The surface this binder covers is mostly helical: a patch of leucine, phenylalanine, isoleucine and alanine side chains, with arginines and a few loops alongside. It belongs to a VapC family toxin from a type II toxin-antitoxin system of Paenibacillus.

The target sequence, possibly one domain of the protein: MSIPMKNSNPSKKHLVDSNIVIGALGSDLNCRAFFANDLDMVFSVIVIAEVLNGAENAGVIRTIERIMTTAEIIPLTAELSFYAGKFLNEQRLLGRPCKTNDGVLVATCIQHDLILVSKDKRLLKFADYVGVETVDLN

The starting design, a 90-residue minibinder: MSPFGSAIVLYSFFIDALEKGDEESYRNAFKTMKERFPGAENFTKEEIRETVEDARADGYSDEEIRKAIEVAVEVLPENPAFREVLEELQ

Predicted structure:
Amino acid sequence: MSIPMKNSNPSKKHLVDSNIVIGALGSDLNCRAFFANDLDMVFSVIVIAEVLNGAENAGVIRTIERIMTTAEIIPLTAELSFYAGKFLNEQRLLGRPCKTNDGVLVATCIQHDLILVSKDKRLLKFADYVGVETVDLN
Amino acid sequence: MSPFGSAIVLYSFFIDALEKGDEESYRNAFKTMKERFPGAENFTKEEIRETVEDARADGYSDEEIRKAIEVAVEVLPENPAFREVLEELQ
């Protein structure tokens, strides 16, 4: 049995932001609890790269390898990159700038109909503005 | 719990225990795991073995790892896989 998640639709896939993985591997019990539930979790190749760049222990690297081999990983295709770039340009011109990597996560949620799970309040606010469902693990 | 969820949860609590290195800290880590993660009774031998290898990769000694598993056996007697792995380490 897992700790229930607020505002989560269990029938949809959940795109997991880097800060959730990093938090769980550190000391954030809410992030650890997120991984104990039965939600359908997916990961972007960008998140994998970010978590590995920050890894300082071989056991962390081995744990990320298990994500790579057992979870659904969404690639950054040319089509997704093109969509994300145009989408982010449009949002910037409307006064809502977003970092490219963060914006690619939101664009991925749009294209794949995913819920974004994160602790980054600015990113969650951006996602909410553009109509992406979110789970805030703060 | 998915295979990667089990790996993350088990590894992170195991390292919490080992990082502090005393028996009370082992107990606190595994009690927190038990209290917050009802699926802890279902961790398999294979998952626990993988976590042992993760801890070895991090540089913890077999003695440190064995002591942590001894405490996990006491705190989580309902999951026999911890005792089974402990026997493999002796």

All structures and binding outcomes here are computed predictions; none is a laboratory measurement. Each trial makes a substitution in the incumbent, the best binder so far.

Can you tell how binding shifts, if at all, with p.Tyr11Phe in the binder's first helix?

Prediction: It shifts downward, and the starting design remains the incumbent. Tyrosine lies against target Leu25, Gly59 and Val60; phenylalanine keeps Gly59 but exchanges the others for Asn57. Binder Asp54 also loses its salt bridge to target Arg66. Since only a hydroxyl is removed, that group may help seat the ring.

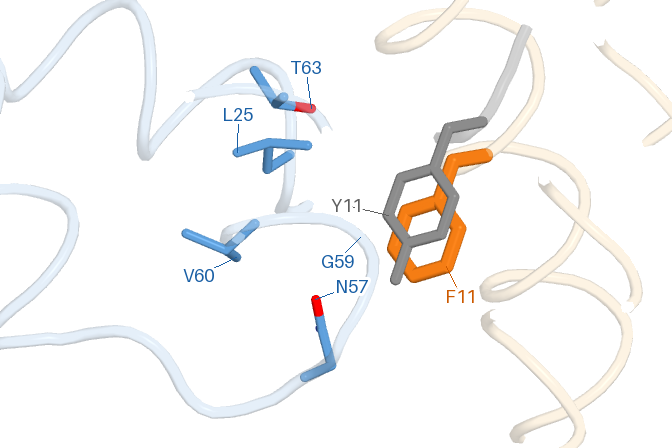
The p.Tyr11Phe site, with the old side chain gray, the new one orange, and target residues including Leu25, Gly59 and Val60 blue. Each close-up shows one of several predicted models, with close polar atoms joined by dashes; only those that persist from model to model count as bonds in the text.

Does the p.Ile8Asp variant, altered in the same helix, hold onto the target as well as the incumbent?

Prediction: No, it holds on far less well and is discarded. Isoleucine nestles against target Phe35 and Ile67. The variant cannot be placed reliably, so its contacts are unknown, but burying a charge among these hydrophobic side chains is probably costly.

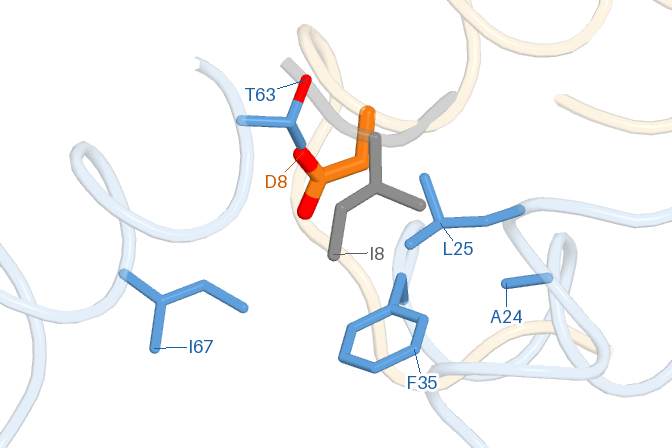
The p.Ile8Asp variant laid onto the earlier design's pose, with target Leu25, Phe35 and Ile67.

How is binding affected by p.Met1Pro, in the binder's opening loop?

Prediction: Positively, and the variant becomes the incumbent. Methionine rests on target Ala36 and makes a backbone hydrogen bond to Asp38, whereas proline only grazes Asp38. Binder Ile8 gains contact with target Thr63. The local contacts do not explain the improvement, though a stiffer chain end might contribute.

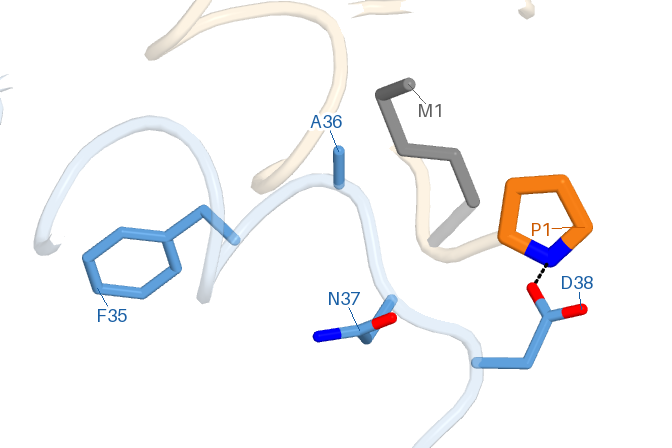
The p.Met1Pro site beside target Phe35, Ala36, Asn37 and Asp38.

Does p.Ser12Pro, within the first helix, damage binding?

Prediction: It does; binding suffers greatly, and serine stays. Serine hydrogen-bonds to target Arg32, while proline merely leans on it. Neighbouring binder Tyr11 loses its hold on target Leu25 and Val60. Proline lacks the backbone amide hydrogen that a helix relies on, so it likely distorts this stretch.

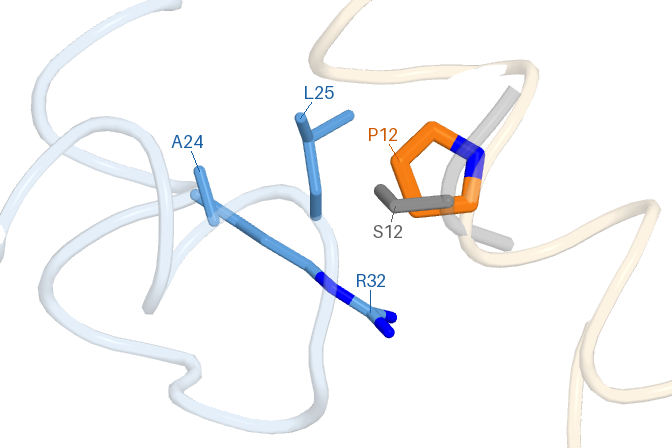
The p.Ser12Pro site with target Ala24, Leu25 and Arg32.

Which way, if any, does binding shift with p.Phe4Ala, early in the first helix?

Prediction: It hardly shifts, and the incumbent stands. The ring reaches target Phe35, Met41, Phe43, Ile67, Thr70 and Ala71; alanine reaches only Ile67. New contacts elsewhere, including binder Val9 against target Ala36, may compensate. A residue can touch much of the target without being indispensable.

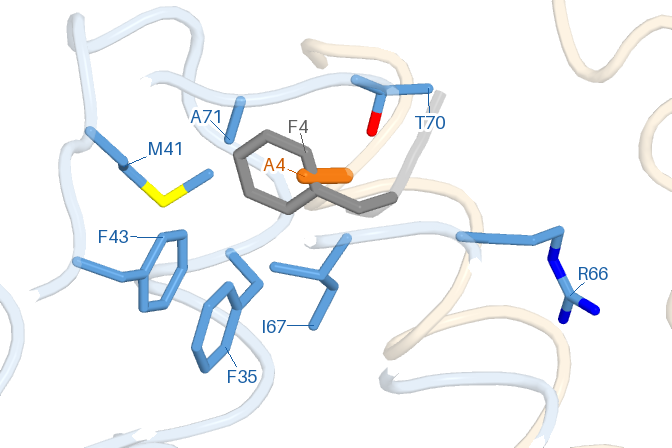
The p.Phe4Ala site among target Phe35, Met41, Phe43, Ile67 and Thr70.

With p.Glu53Ala in its third helix, does the binder hold on as well as before?

Prediction: Yes, about as well, so the incumbent is unchanged. Glutamate and alanine both just brush target Arg62, which suggests that this charge contributes little.

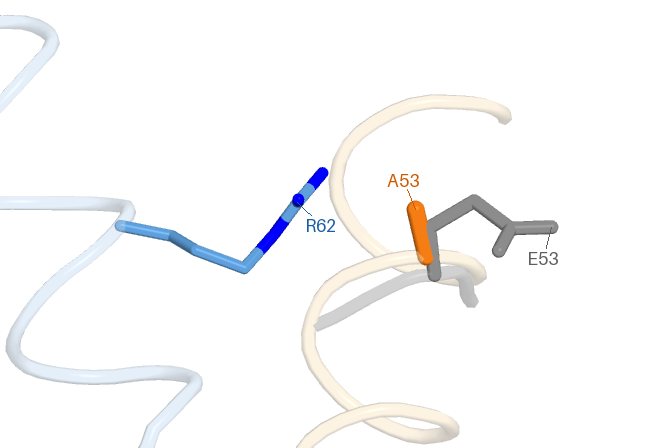
The p.Glu53Ala site near target Arg62.

What does p.Glu50Asn, a turn earlier in that helix, do to binding?

Prediction: Very little, and it is not carried forward. Glutamate forms salt bridges with target Arg62 and Arg66, while neutral asparagine simply rests against Arg66. Charged groups give up favorable contact with water to pair, which may leave these bridges with little net value.

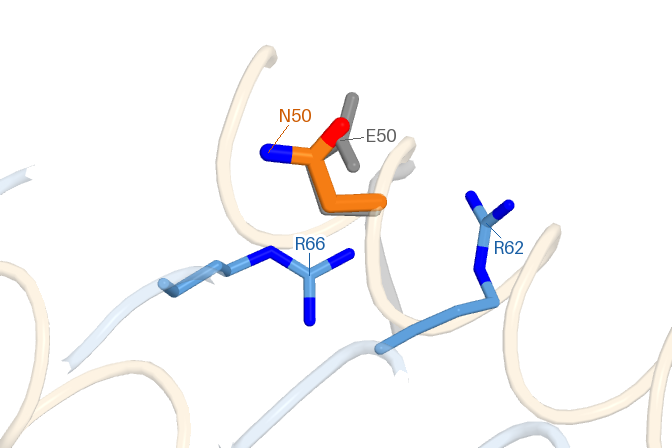
The p.Glu50Asn site with target Arg62 and Arg66.

Would you expect p.Phe4Asp, in the first helix, to damage binding?

Prediction: It does; binding suffers severely, and phenylalanine stays. Of the ring's target partners, aspartate retains only Ile67 and Ala71, and binder Ile8 loses target Thr63. Because alanine is tolerated here, lost bulk is an insufficient explanation. The likelier cost is a carboxylate in hydrophobic surroundings.

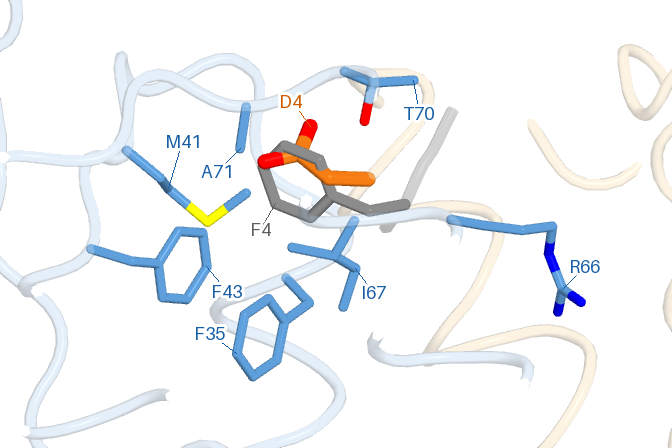
The p.Phe4Asp site among target Phe35, Phe43, Ile67 and Ala71.

Can you say how binding moves, if at all, with p.Tyr11Lys in the same helix?

Prediction: It moves sharply downward, and the variant is dropped. In the incumbent, tyrosine contacts target Leu25, Gly59 and Val60 and hydrogen-bonds to the Val60 backbone. Lysine keeps only Gly59, and the binder's third helix loses contacts too. A flexible, charged chain seems a poor replacement for a ring with a hydroxyl.

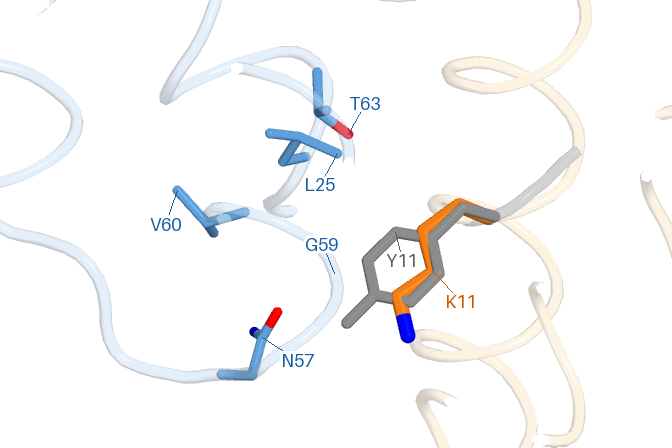
The p.Tyr11Lys site with target Leu25, Gly59 and Val60.

Does the binder hold on as well with p.Phe37Ile, in the loop after its second helix?

Prediction: Yes, and even better; the new incumbent carries both Pro1 and Ile37. Phenylalanine meets target Arg32, Ala33 and Ala36, and isoleucine keeps Arg32 and Ala33. Binder Ser12 switches its hydrogen bond from target Arg32 to the Ala24 backbone. The smaller side chain may let the binder settle more comfortably, though the contacts do not establish this.

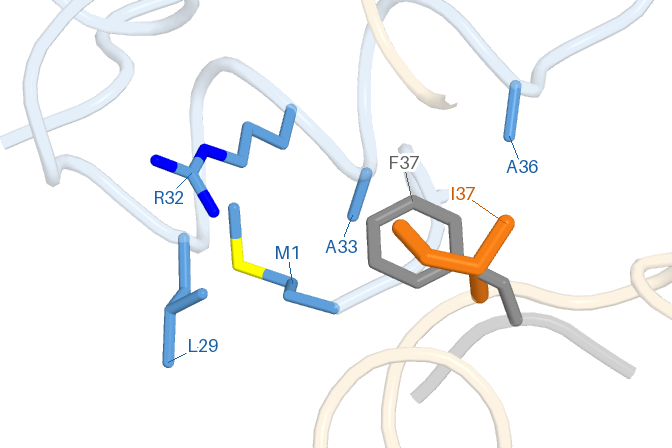
The p.Phe37Ile site beside target Arg32, Ala33 and Ala36.

How does binding respond to p.Ile8Thr in the first helix?

Prediction: Very negatively, so isoleucine stays. Both side chains touch target Phe35 and Thr63, but threonine trades Ile67 for Leu25, and binder Tyr11 loses target Val60. Threonine is branched like isoleucine, yet smaller and polar. Together with the aspartate result, this suggests that position 8 needs a substantial hydrophobic side chain.

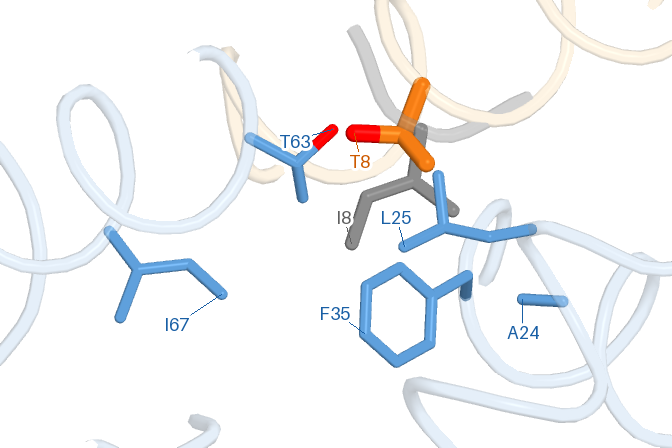
The p.Ile8Thr site among target Leu25, Phe35, Thr63 and Ile67.

Is binding harmed by p.Asp54Ala in the third helix?

Prediction: It isn't; binding is roughly stable, and the incumbent stands. Aspartate forms salt bridges with target Arg62 and Arg66, whereas alanine only skims Gly59, Arg62 and Thr63. Binder Ala7 picks up contact with target Arg66. Either that offsets the loss, or these bridges also add little.

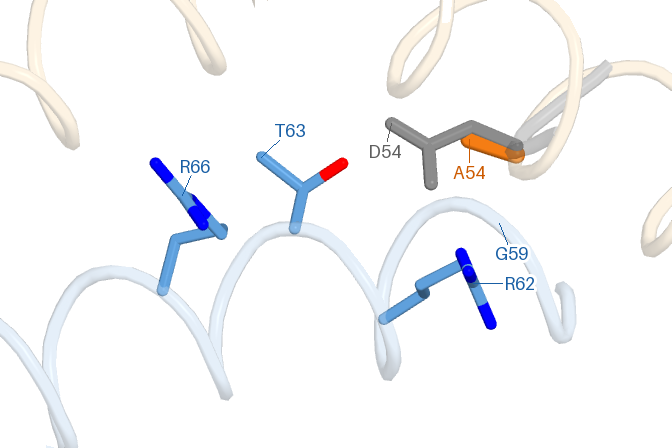
The p.Asp54Ala site with target Gly59, Arg62, Thr63 and Arg66.

How does binding shift, if at all, with p.Glu53Asp next door?

Prediction: It doesn't shift appreciably, and glutamate is retained. The shorter acid, like the longer one, scarcely reaches target Arg62. As with alanine, the result fits a position on the fringe of the interface.

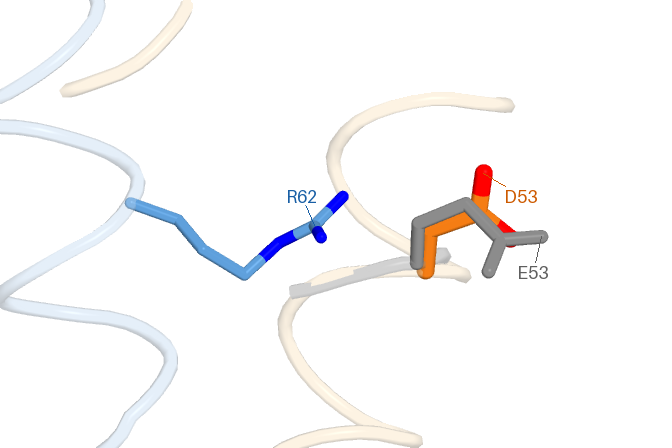
The p.Glu53Asp site near target Arg62.

Does p.Ser12Pro, now made alongside Ile37, leave the binder holding on as well as before?

Prediction: No, it holds on far less well and is again rejected. Proline touches target Leu25 and Arg32 but forfeits serine's hydrogen bond to the Ala24 backbone. Binder Tyr11 once more loses target Leu25. The penalty appears whichever partner serine starts with, consistent with a disturbed first helix.

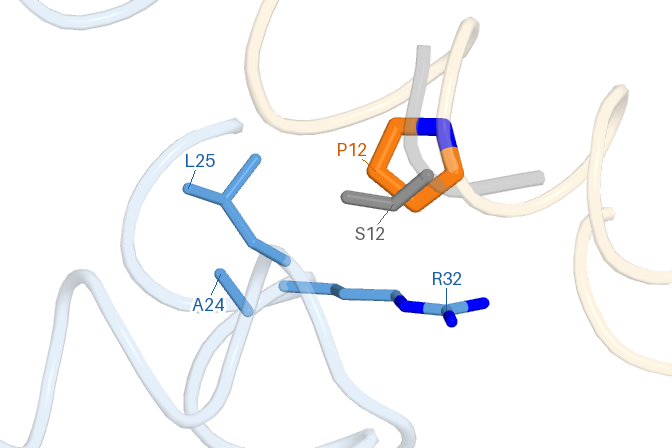
The p.Ser12Pro site beside target Ala24, Leu25 and Arg32.

How is binding affected by p.Glu50His in the third helix?

Prediction: It isn't, really, and the incumbent stays. Glutamate's salt bridge, now to target Arg66 alone, gives way to a simple contact between histidine and that arginine. As asparagine also suggests, a negative charge seems optional here.

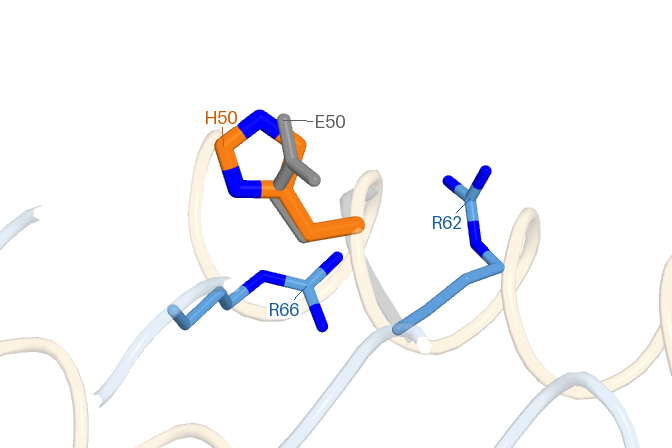
The p.Glu50His site with target Arg62 and Arg66.

Does p.Phe4Ala damage binding when the binder also carries Ile37?

Prediction: It doesn't; binding is about level, and the substitution is not adopted. The ring's broad contact again shrinks to target Ile67, this time with a hydrogen bond from the alanine backbone to target Thr70. Binder Ala7 and Glu50 settle against target Arg66, and binder Asp54 hydrogen-bonds to target Thr63, perhaps making up the difference.

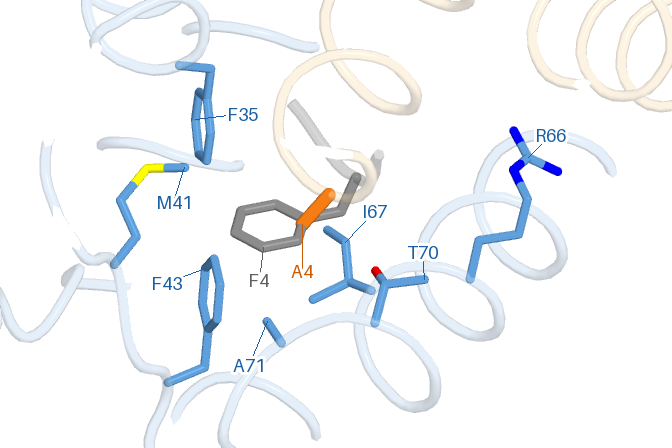
The p.Phe4Ala site among target Phe35, Arg66, Ile67 and Thr70.

Can you tell whether binding shifts with p.Asp16Glu, farther along the first helix?

Prediction: It stays about the same, and aspartate is kept. Either acid forms a salt bridge with target Arg32, whose flexible side chain presumably accommodates the extra length.

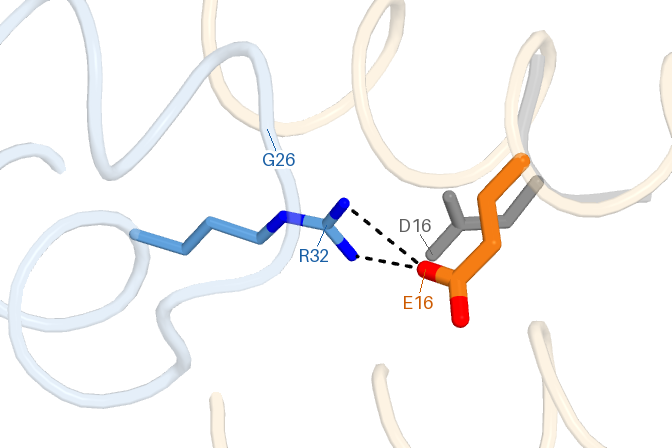
The p.Asp16Glu site with target Gly26 and Arg32.

The best design overall carries p.Met1Pro and p.Phe37Ile. It is predicted to bind far better than the starting design, and its interface is modelled with confidence.

Its sequence: PSPFGSAIVLYSFFIDALEKGDEESYRNAFKTMKERIPGAENFTKEEIRETVEDARADGYSDEEIRKAIEVAVEVLPENPAFREVLEELQ

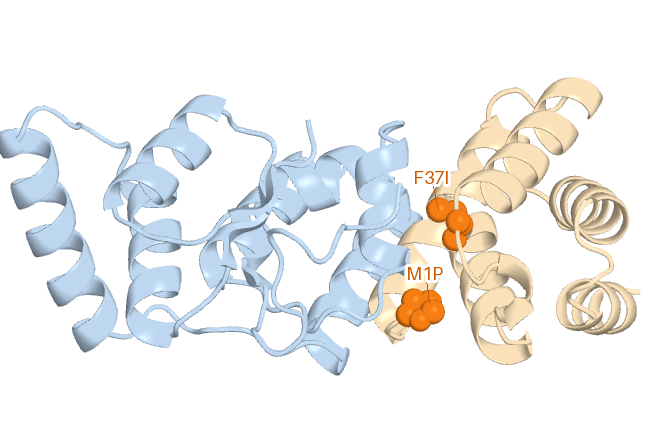
The whole final complex, with the target pale blue, the binder pale orange, and the side chains changed by p.Met1Pro and p.Phe37Ile as orange spheres.

What, then, does this target want from a binder? The predictions favor an unbroken first helix that sets hydrophobic Ile8 against target Phe35, Thr63 and Ile67, and Tyr11, hydroxyl included, against target Leu25, Gly59 and Val60. Binder Ser12 suits the spot beside target Ala24 and Arg32, while binder position 4 accepts a large or small nonpolar side chain. In the binder's loops, proline is preferred to methionine at position 1, and isoleucine to phenylalanine at 37.

The binder's acids allow more freedom. Positions 50, 53 and 54 can each lose their charge individually at little predicted cost, and position 16 takes either acid, though a neutral residue there is untested. Above all, the predictions favor avoiding aspartate at position 4, polar or charged side chains at 8, replacement of the tyrosine at 11, and proline at 12.